Q: The target is a class I SAM-dependent methyltransferase from a Flavobacterium species.

Target sequence: MKNTIRWIKKKFSWNLKYFQGKWKFMETENIRYESIYKLINVKDTKYAILDLGCGYGTLLKYFKKEDYSNYLGVDLSNYVISKAKKRNYLKSDFLSYNIQKFTPQTKFDVIIFNEVIYYLDNPLKELVRYSNYLNEGGFIIISIFGVREDLIEQFKEKLNLESHVTIKKDDRLIWGLSKFTKKI

Starting nanobody, numbered sequentially: QVQLQESGGGLVQAGGSLRLSCAASGNVSSIGTMGWYRQAPGKERELVASITSRGITNYADSVKGRFTISRDNAKNTVYLQMNSLKPEDTAVYYCAANSYTIETIGPPLDVTYDYWGQGTQVTVSS

The predicted pose of the binder on its target:
């Protein structure tokens, strides 16, 4: 039942993005990815990055090679991952895998839930689990389409919300971006 | 298309004040956020202040308490009141606008804007 519901919700999300039209989809994807990059606020430190729900690896278009030491993108779709690999991003690896079953082999400075956390069976449990793979001073970025204050409030019970960004083009096109750190 | 025209720049002594204006014309109903950027010689362009159509403001730390952004939606005009000016405020000031609203709890984001004015020079002498 949950897997069927998740599959339907994932299919609906793809249809929604397609429904937004090519121009509006490209415009909203640009501002969302740019905002994620700016929210990460890369300094002189080269970040190890885990991108959960990476899609075609589009986030890497906004990074300079000096910004990261390595990048791992994980997405459920074999097709999307095969296309991401063909883009030949430096210092990148891509994996087709279910992020609820995935166990990272290393720690990361930045872990991104890239439009995927609301599909998970237990978003809070997965958020806390992945937070254990953060390096010291690391943080989690969560990108969520729509107004999901219910999820953000749950996450604040376990992690520290450092920043929140709302991007709104109209009543239909709203994104929330959140930066979370581990509580002391 | 949206066109932005700045005015109000000039030469002022340190400690003085200036008020910048930016009038928008064209397809103004599509504008969500307006803001002011500045660029000093040899430096990158930086966000000074932004304001949404709902009146939500954000300021760079370097100007908080000294600069005030405001917006008249009926005139499609944004203003930057600049008080207690310092020589470090010397720059070309650019008006910018985009078709989406960005509201931040925490530091403001310096993301790309769709429309830009020509710029107006502000020079603060010591």
């Amino acid at each position: 039942m949950k897997n069927t519901i998740r599959w339907i919700k994932k299919k609906f999300s793809w249809n929604l993005k397609y429904f937004q039209g090519k121009w509006k989809f490209m415009e909203t994807e640009n501002i969302r990815y740019e905002s994620i990059y700016k929210l990460i606020n890369v300094k002189d430190t080269k970040y190890a990055i885990l991108d959960l729900g990476c899609g075609y690896g589009t986030l890497l278009k906004y990074f300079k090679k000096e910004d990261y030491s390595n990048y791992l993108g994980v997405d459920l779709s074999n097709y999307v991952i095969s296309k991401a690999k063909k883009r030949n991003y430096l210092k990148s690896d891509f994996l087709s895998y279910n992020i609820q079953k995935f166990t990272p082999q290393t720690k990361f400075d930045v872990i991104i839930f890239n439009e995927v956390i609301y599909y998970l069976d237990n978003p809070l449990k997965e958020l806390v689990r992945y937070s254990n793979y953060l390096n010291e001073g690391g943080f989690i970025i969560i990108s969520i389409f729509g107004v999901r204050e219910d999820l953000i409030e749950q996450f604040k019970e376990k992690l520290n919300l450092e920043s929140h960004v709302t991007i709104k083009k109209d009543d239909r096109l709203i994104w929330g971006l959140s930066k979370f750190t581990k509580k002391i | 298309q949206v066109q932005l025209q700045e005015s109000g720049g000039g030469l002022v002594q340190a400690g003085g004040s200036l008020r910048l204006s930016c009038a928008a014309s064209g397809n103004v109903s599509s504008i969500g956020t307006m803001g002011w950027y500045r660029q000093a010689p040899g430096k990158e362009r930086e966000l000074v202040a932004s304001i949404t159509s709902r009146g939500i403001t954000n300021y760079a730390d370097s100007v908080k308490g000294r600069f005030t952004i405001s917006r008249d939606n009926a005139k499609n005009t944004v203003y930057l009141q600049m008080n207690s000016l310092k020589p470090e405020d010397t720059a070309v000031y650019y008006c910018a606008a985009n078709s989406y609203t960005i509201e931040t709890i925490g530091p403001p984001l310096d993301v790309t804007y769709d429309y830009w004015g020509q710029g107006t020079q502000v020079t603060v002498s010591s």

A: Every structure and outcome here is a prediction, with no laboratory measurement of affinity behind it.

Q: Does V111G, in the binder's CDR3, improve predicted affinity?

A: No, it drops. In the starting design, our reference, Val111 rests against the target's helical Ile31, Glu34 and Ser35. Glycine removes that side chain and may loosen the loop, and no reliable pose emerges.

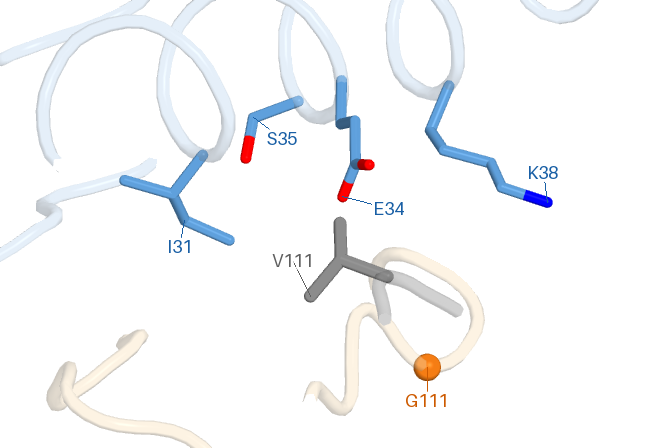
V111G near target Ile31, Glu34, Ser35 and Lys38, with the old side chain gray, the new orange and target residues blue. Each close-up shows one of several predicted models, with close polar atoms joined by dashes; some don't hold up in repeat predictions, and the text doesn't count them.

Q: Quick check on Y100D, also in CDR3: gain, loss or wash?

A: A predicted loss. The binder's Tyr100 lies against target Ile31 and Lys169. Short, charged aspartate probably cannot replace the ring's nonpolar surface, and the binder's placement becomes uncertain.

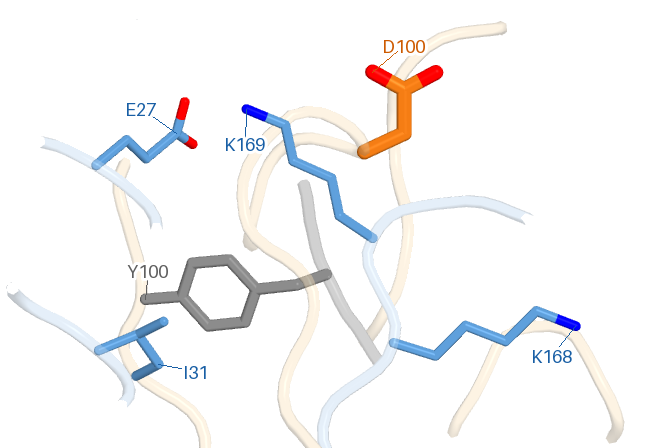
Y100D overlaid on the reference pose, with target Glu27, Ile31, Lys168 and Lys169.

Q: What does Y100K do to affinity?

A: It lowers predicted affinity, again without a dependable pose. Either charge fares poorly, which suggests that Tyr100's packing against target Ile31 and Lys169 is what is missed.

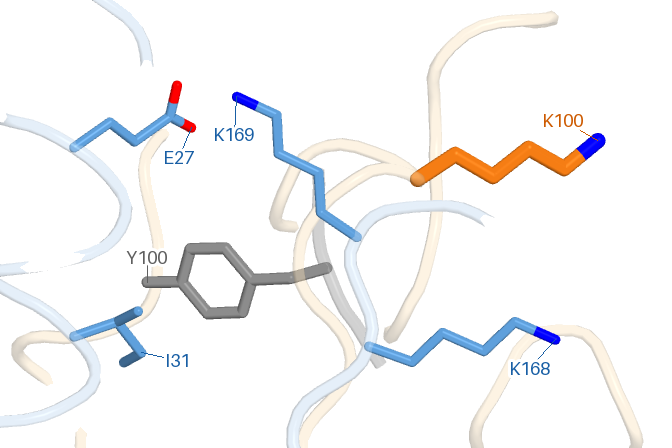
Y100K overlaid on the reference pose, with target Glu27, Ile31, Lys168 and Lys169.

Q: Does the L109V variant gain or lose affinity against the reference?

A: It is predicted to lose. Leu109 of CDR3 sits between the target's helix and strand, touching Ser35, Lys38, Leu39 and Val165. Valine is nonpolar too but probably too short, and no convincing complex forms.

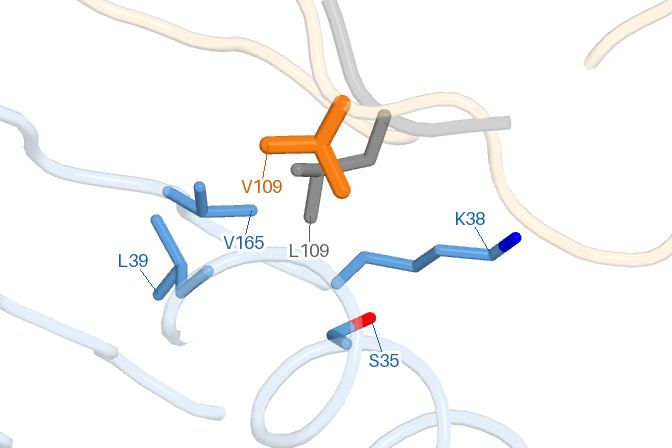
L109V with target Ser35, Lys38, Leu39 and Val165.

Q: What's the binding outcome of T112L?

A: A predicted reduction. Thr112 of CDR3 hydrogen-bonds to target Glu34 through both backbone and side chain. Leucine has no hydroxyl to offer that carboxylate, which may be why the pose becomes unreliable.

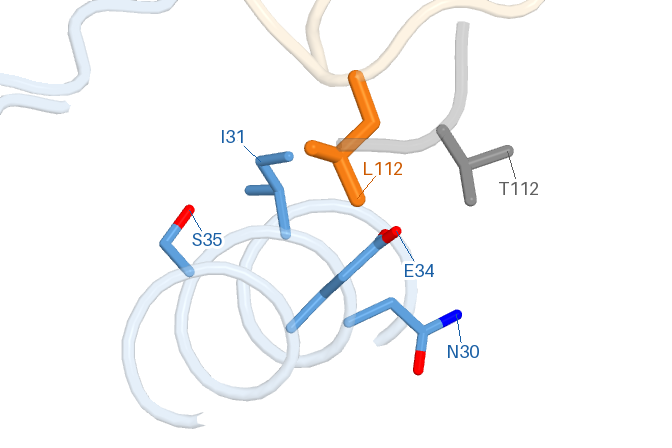
T112L overlaid on the reference pose, with target Asn30, Ile31, Glu34 and Ser35.

Q: Does V111F improve affinity?

A: No, predicted affinity drops, and the binder finds no settled position. A ring may crowd target Ile31, Glu34 and Ser35, where valine fits. Taken with glycine, this suggests a preference for modest size.

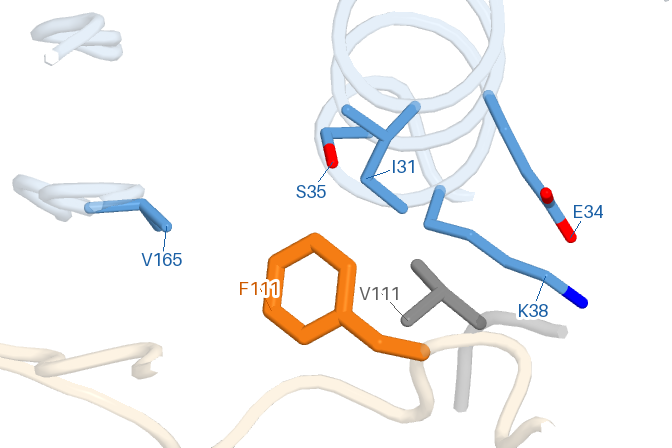
V111F with target Ile31, Glu34, Ser35, Lys38 and Val165.

Q: N98L, early in CDR3: gain, loss or wash?

A: A large predicted gain, and it becomes the reference. Neither asparagine nor leucine here touches the target consistently. Elsewhere, binder Ser99 gains a backbone hydrogen bond to target Lys169, and binder Ile102 settles against target Val165 and Ile167, while binder Val111 leaves target Ile31. Leucine may act indirectly, shaping the loop to fit the target's strand.

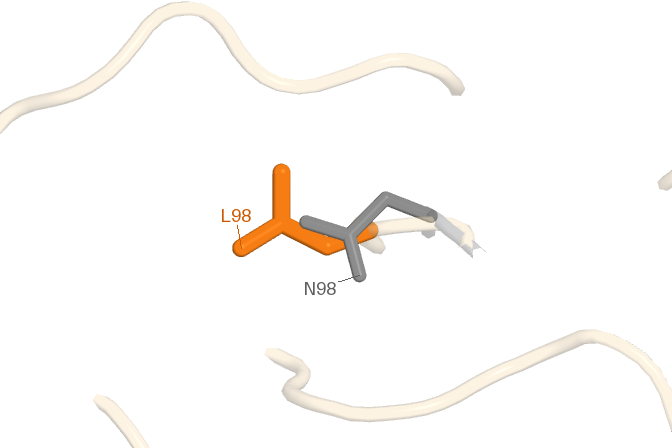
N98L, with no target residue near enough to draw.

Q: What does T101S do to affinity?

A: Nothing meaningful; predicted affinity holds steady, and the reference keeps threonine. Both residues pair their CDR3 backbone with that of target Lys168, so threonine's methyl group appears dispensable.

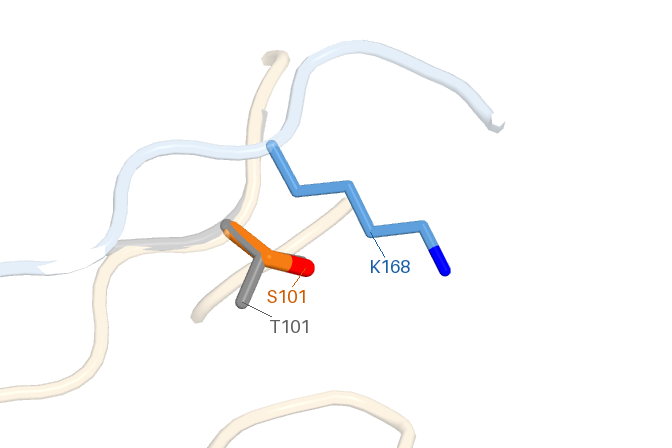
T101S with target Lys168.

Q: Does the T104Q variant gain or lose affinity?

A: It loses predicted affinity. Glutamine retains this CDR3 position's contact with target Val165, but binder Val111 slips off target Ser35. Branched threonine may hold the loop in better shape, though the local contacts don't explain the difference.

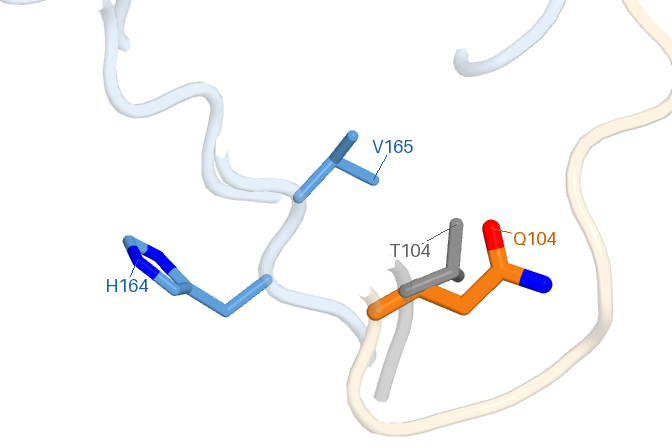
T104Q with target His164 and Val165.

Q: What's the binding outcome of T101Q?

A: A large predicted improvement, so it joins N98L in the reference. The backbone bond to target Lys168 remains. The binder's Glu103 now lies against target Thr166 and its Ile105 against target His164, although Arg54 of CDR2 approaches the similarly charged target Lys168. The loop seems better seated along the strand, but glutamine's own contacts don't reveal why.

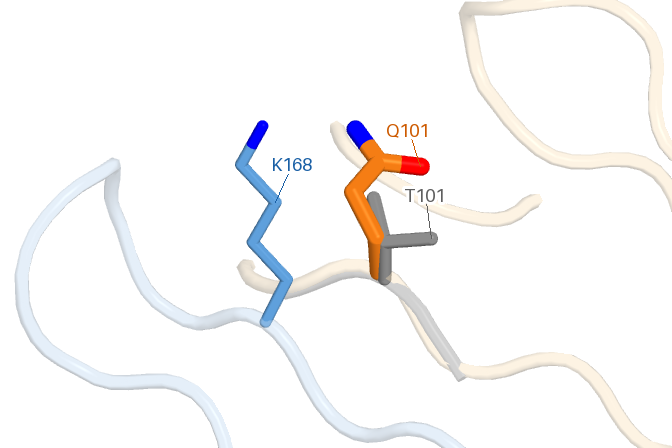
T101Q with target Lys168.

Q: On this reference, does L109V improve affinity?

A: No, predicted affinity drops sharply. Leucine touches target Ser35, Lys38 and Val165, whereas valine reaches only Lys38. Binder Ile102, Glu103 and Thr104 also lose their packing against target Ile167, Thr166 and Val165, respectively. Leucine's reach apparently supports the neighboring strand contacts too.

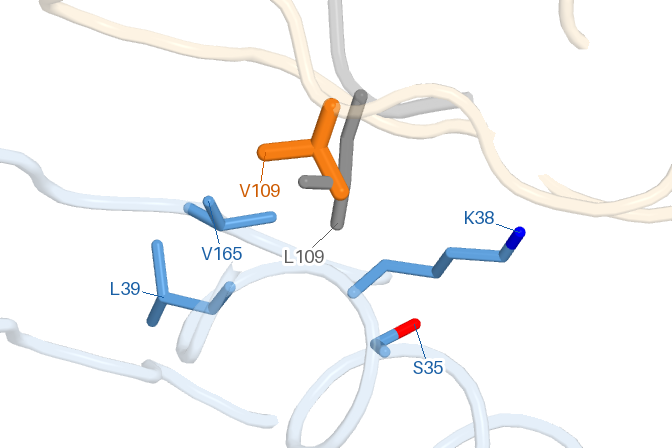
L109V with target Ser35, Lys38, Leu39 and Val165.

Q: And L109K: gain, loss or wash?

A: A large predicted loss, with no trustworthy pose. Lysine has length, but would bring positive charge beside target Lys38 and nonpolar Val165. The site seems to need both reach and hydrophobicity.

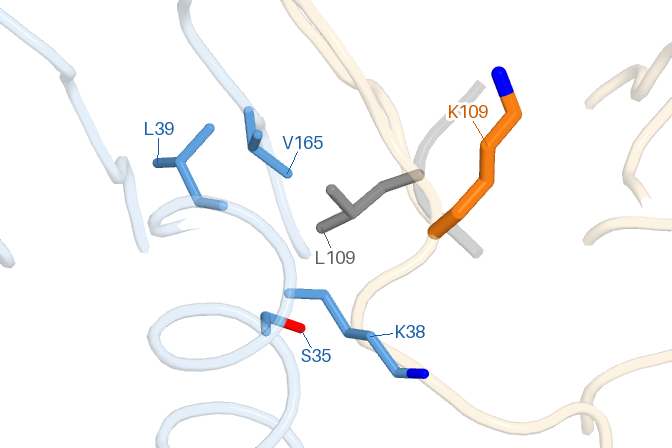
L109K overlaid on the reference pose, with target Ser35, Lys38, Leu39 and Val165.

Q: What does Y100L do to affinity?

A: It lowers predicted affinity. Leucine keeps tyrosine's contacts with target Ile31, Ile167 and Lys169 and adds Thr28, while binder Val111 picks up target Ile31 and Glu34. However, binder Ser99 loses a hydrogen bond to target Lys169, and binder Ile102 comes away from target Val165 and Ile167. Hydrophobicity alone seems insufficient; tyrosine's shape may keep the loop against the strand.

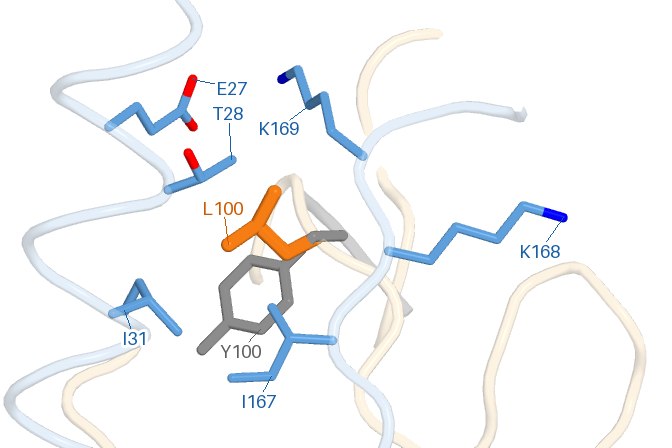
Y100L with target Glu27, Thr28, Ile31, Ile167, Lys168 and Lys169.

Q: Does the E103N variant gain or lose affinity?

A: It is predicted to lose. This CDR3 residue keeps its backbone bond to target Thr166 but no longer packs against it. Binder Ile102 also leaves target Val165 and Ile167, though binder Val111 gains target Glu34. Asparagine may be too short to cover the strand.

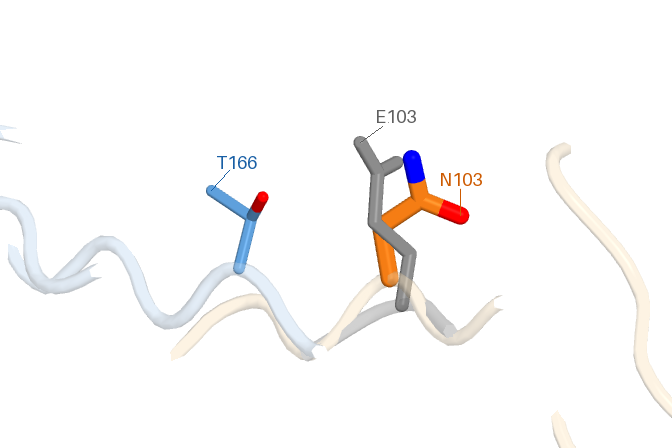
E103N with target Thr166.

Q: What's the binding outcome of E103W?

A: A predicted improvement, carried into the reference. Tryptophan preserves the backbone bond and packing with target Thr166 and also reaches target Lys168, whose hydrocarbon stem can suit an aromatic ring. Since asparagine also removes the charge, added coverage is the likelier explanation.

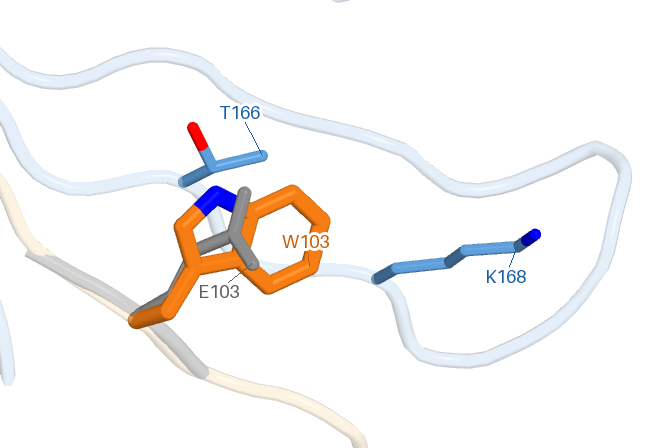
E103W with target Thr166 and Lys168.

Q: Does I102R improve affinity?

A: No, predicted affinity falls steeply, and the pose is no longer credible. Ile102 of CDR3 nestles against target Val165 and Ile167, a nonpolar patch that probably cannot accommodate long, charged arginine.

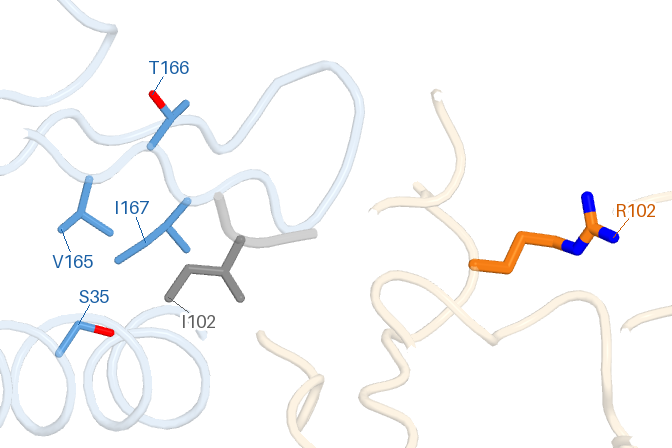
I102R overlaid on the reference pose, with target Ser35, Val165, Thr166 and Ile167.

Q: R54S, in CDR2: gain, loss or wash?

A: A predicted wash, so arginine stays. Serine removes the positive charge near target Lys168 and makes no lasting target contact. That apparent repulsion seems to cost little.

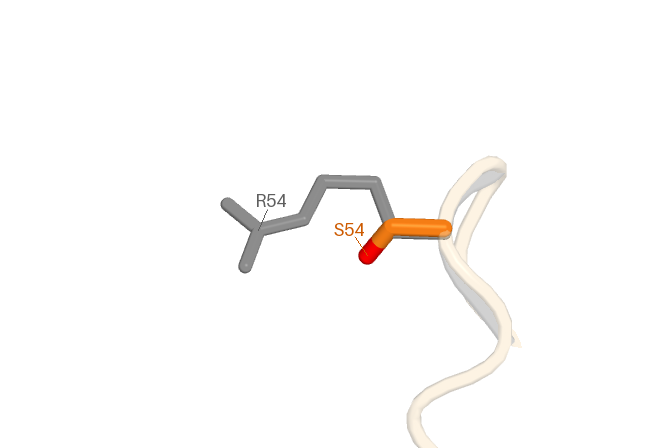
R54S, with no target residue near enough to draw.

Q: Which design comes out best?

A: The one combining N98L, T101Q and E103W. It is predicted to bind far better than the start, with a confidently modelled interface.

Final sequence: QVQLQESGGGLVQAGGSLRLSCAASGNVSSIGTMGWYRQAPGKERELVASITSRGITNYADSVKGRFTISRDNAKNTVYLQMNSLKPEDTAVYYCAALSYQIWTIGPPLDVTYDYWGQGTQVTVSS

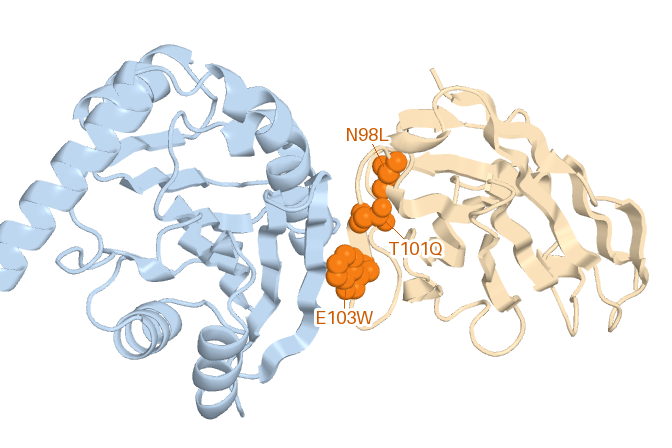
The final complex, with the target pale blue, the binder pale orange and side chains changed from the start as orange spheres.

Q: What does this target want from a binder?

A: The predictions favor a CDR3 that pairs with the target's strand while also gripping its helix. Along the strand, the backbones of binder Gln101, Trp103 and Ile105 hydrogen-bond to target Lys168, Thr166 and His164. The favored binder side chains are tyrosine at 100 against target Ile31, Ile167 and Lys169, nonpolar isoleucine at 102 against target Val165 and Ile167, a broad ring at 103, and compact threonine at 104.

Toward the helix, they favor leucine at binder position 109, modestly sized valine at 111, and a hydroxyl at 112 for target Glu34. Leucine at 98 and glutamine at 101 also help, apparently by seating the loop.

They disfavor charge at binder positions 100, 102 and 109, shortening 103 or 109, glycine or a bulky ring at 111, and extra contacts that come at the expense of the fit along the strand.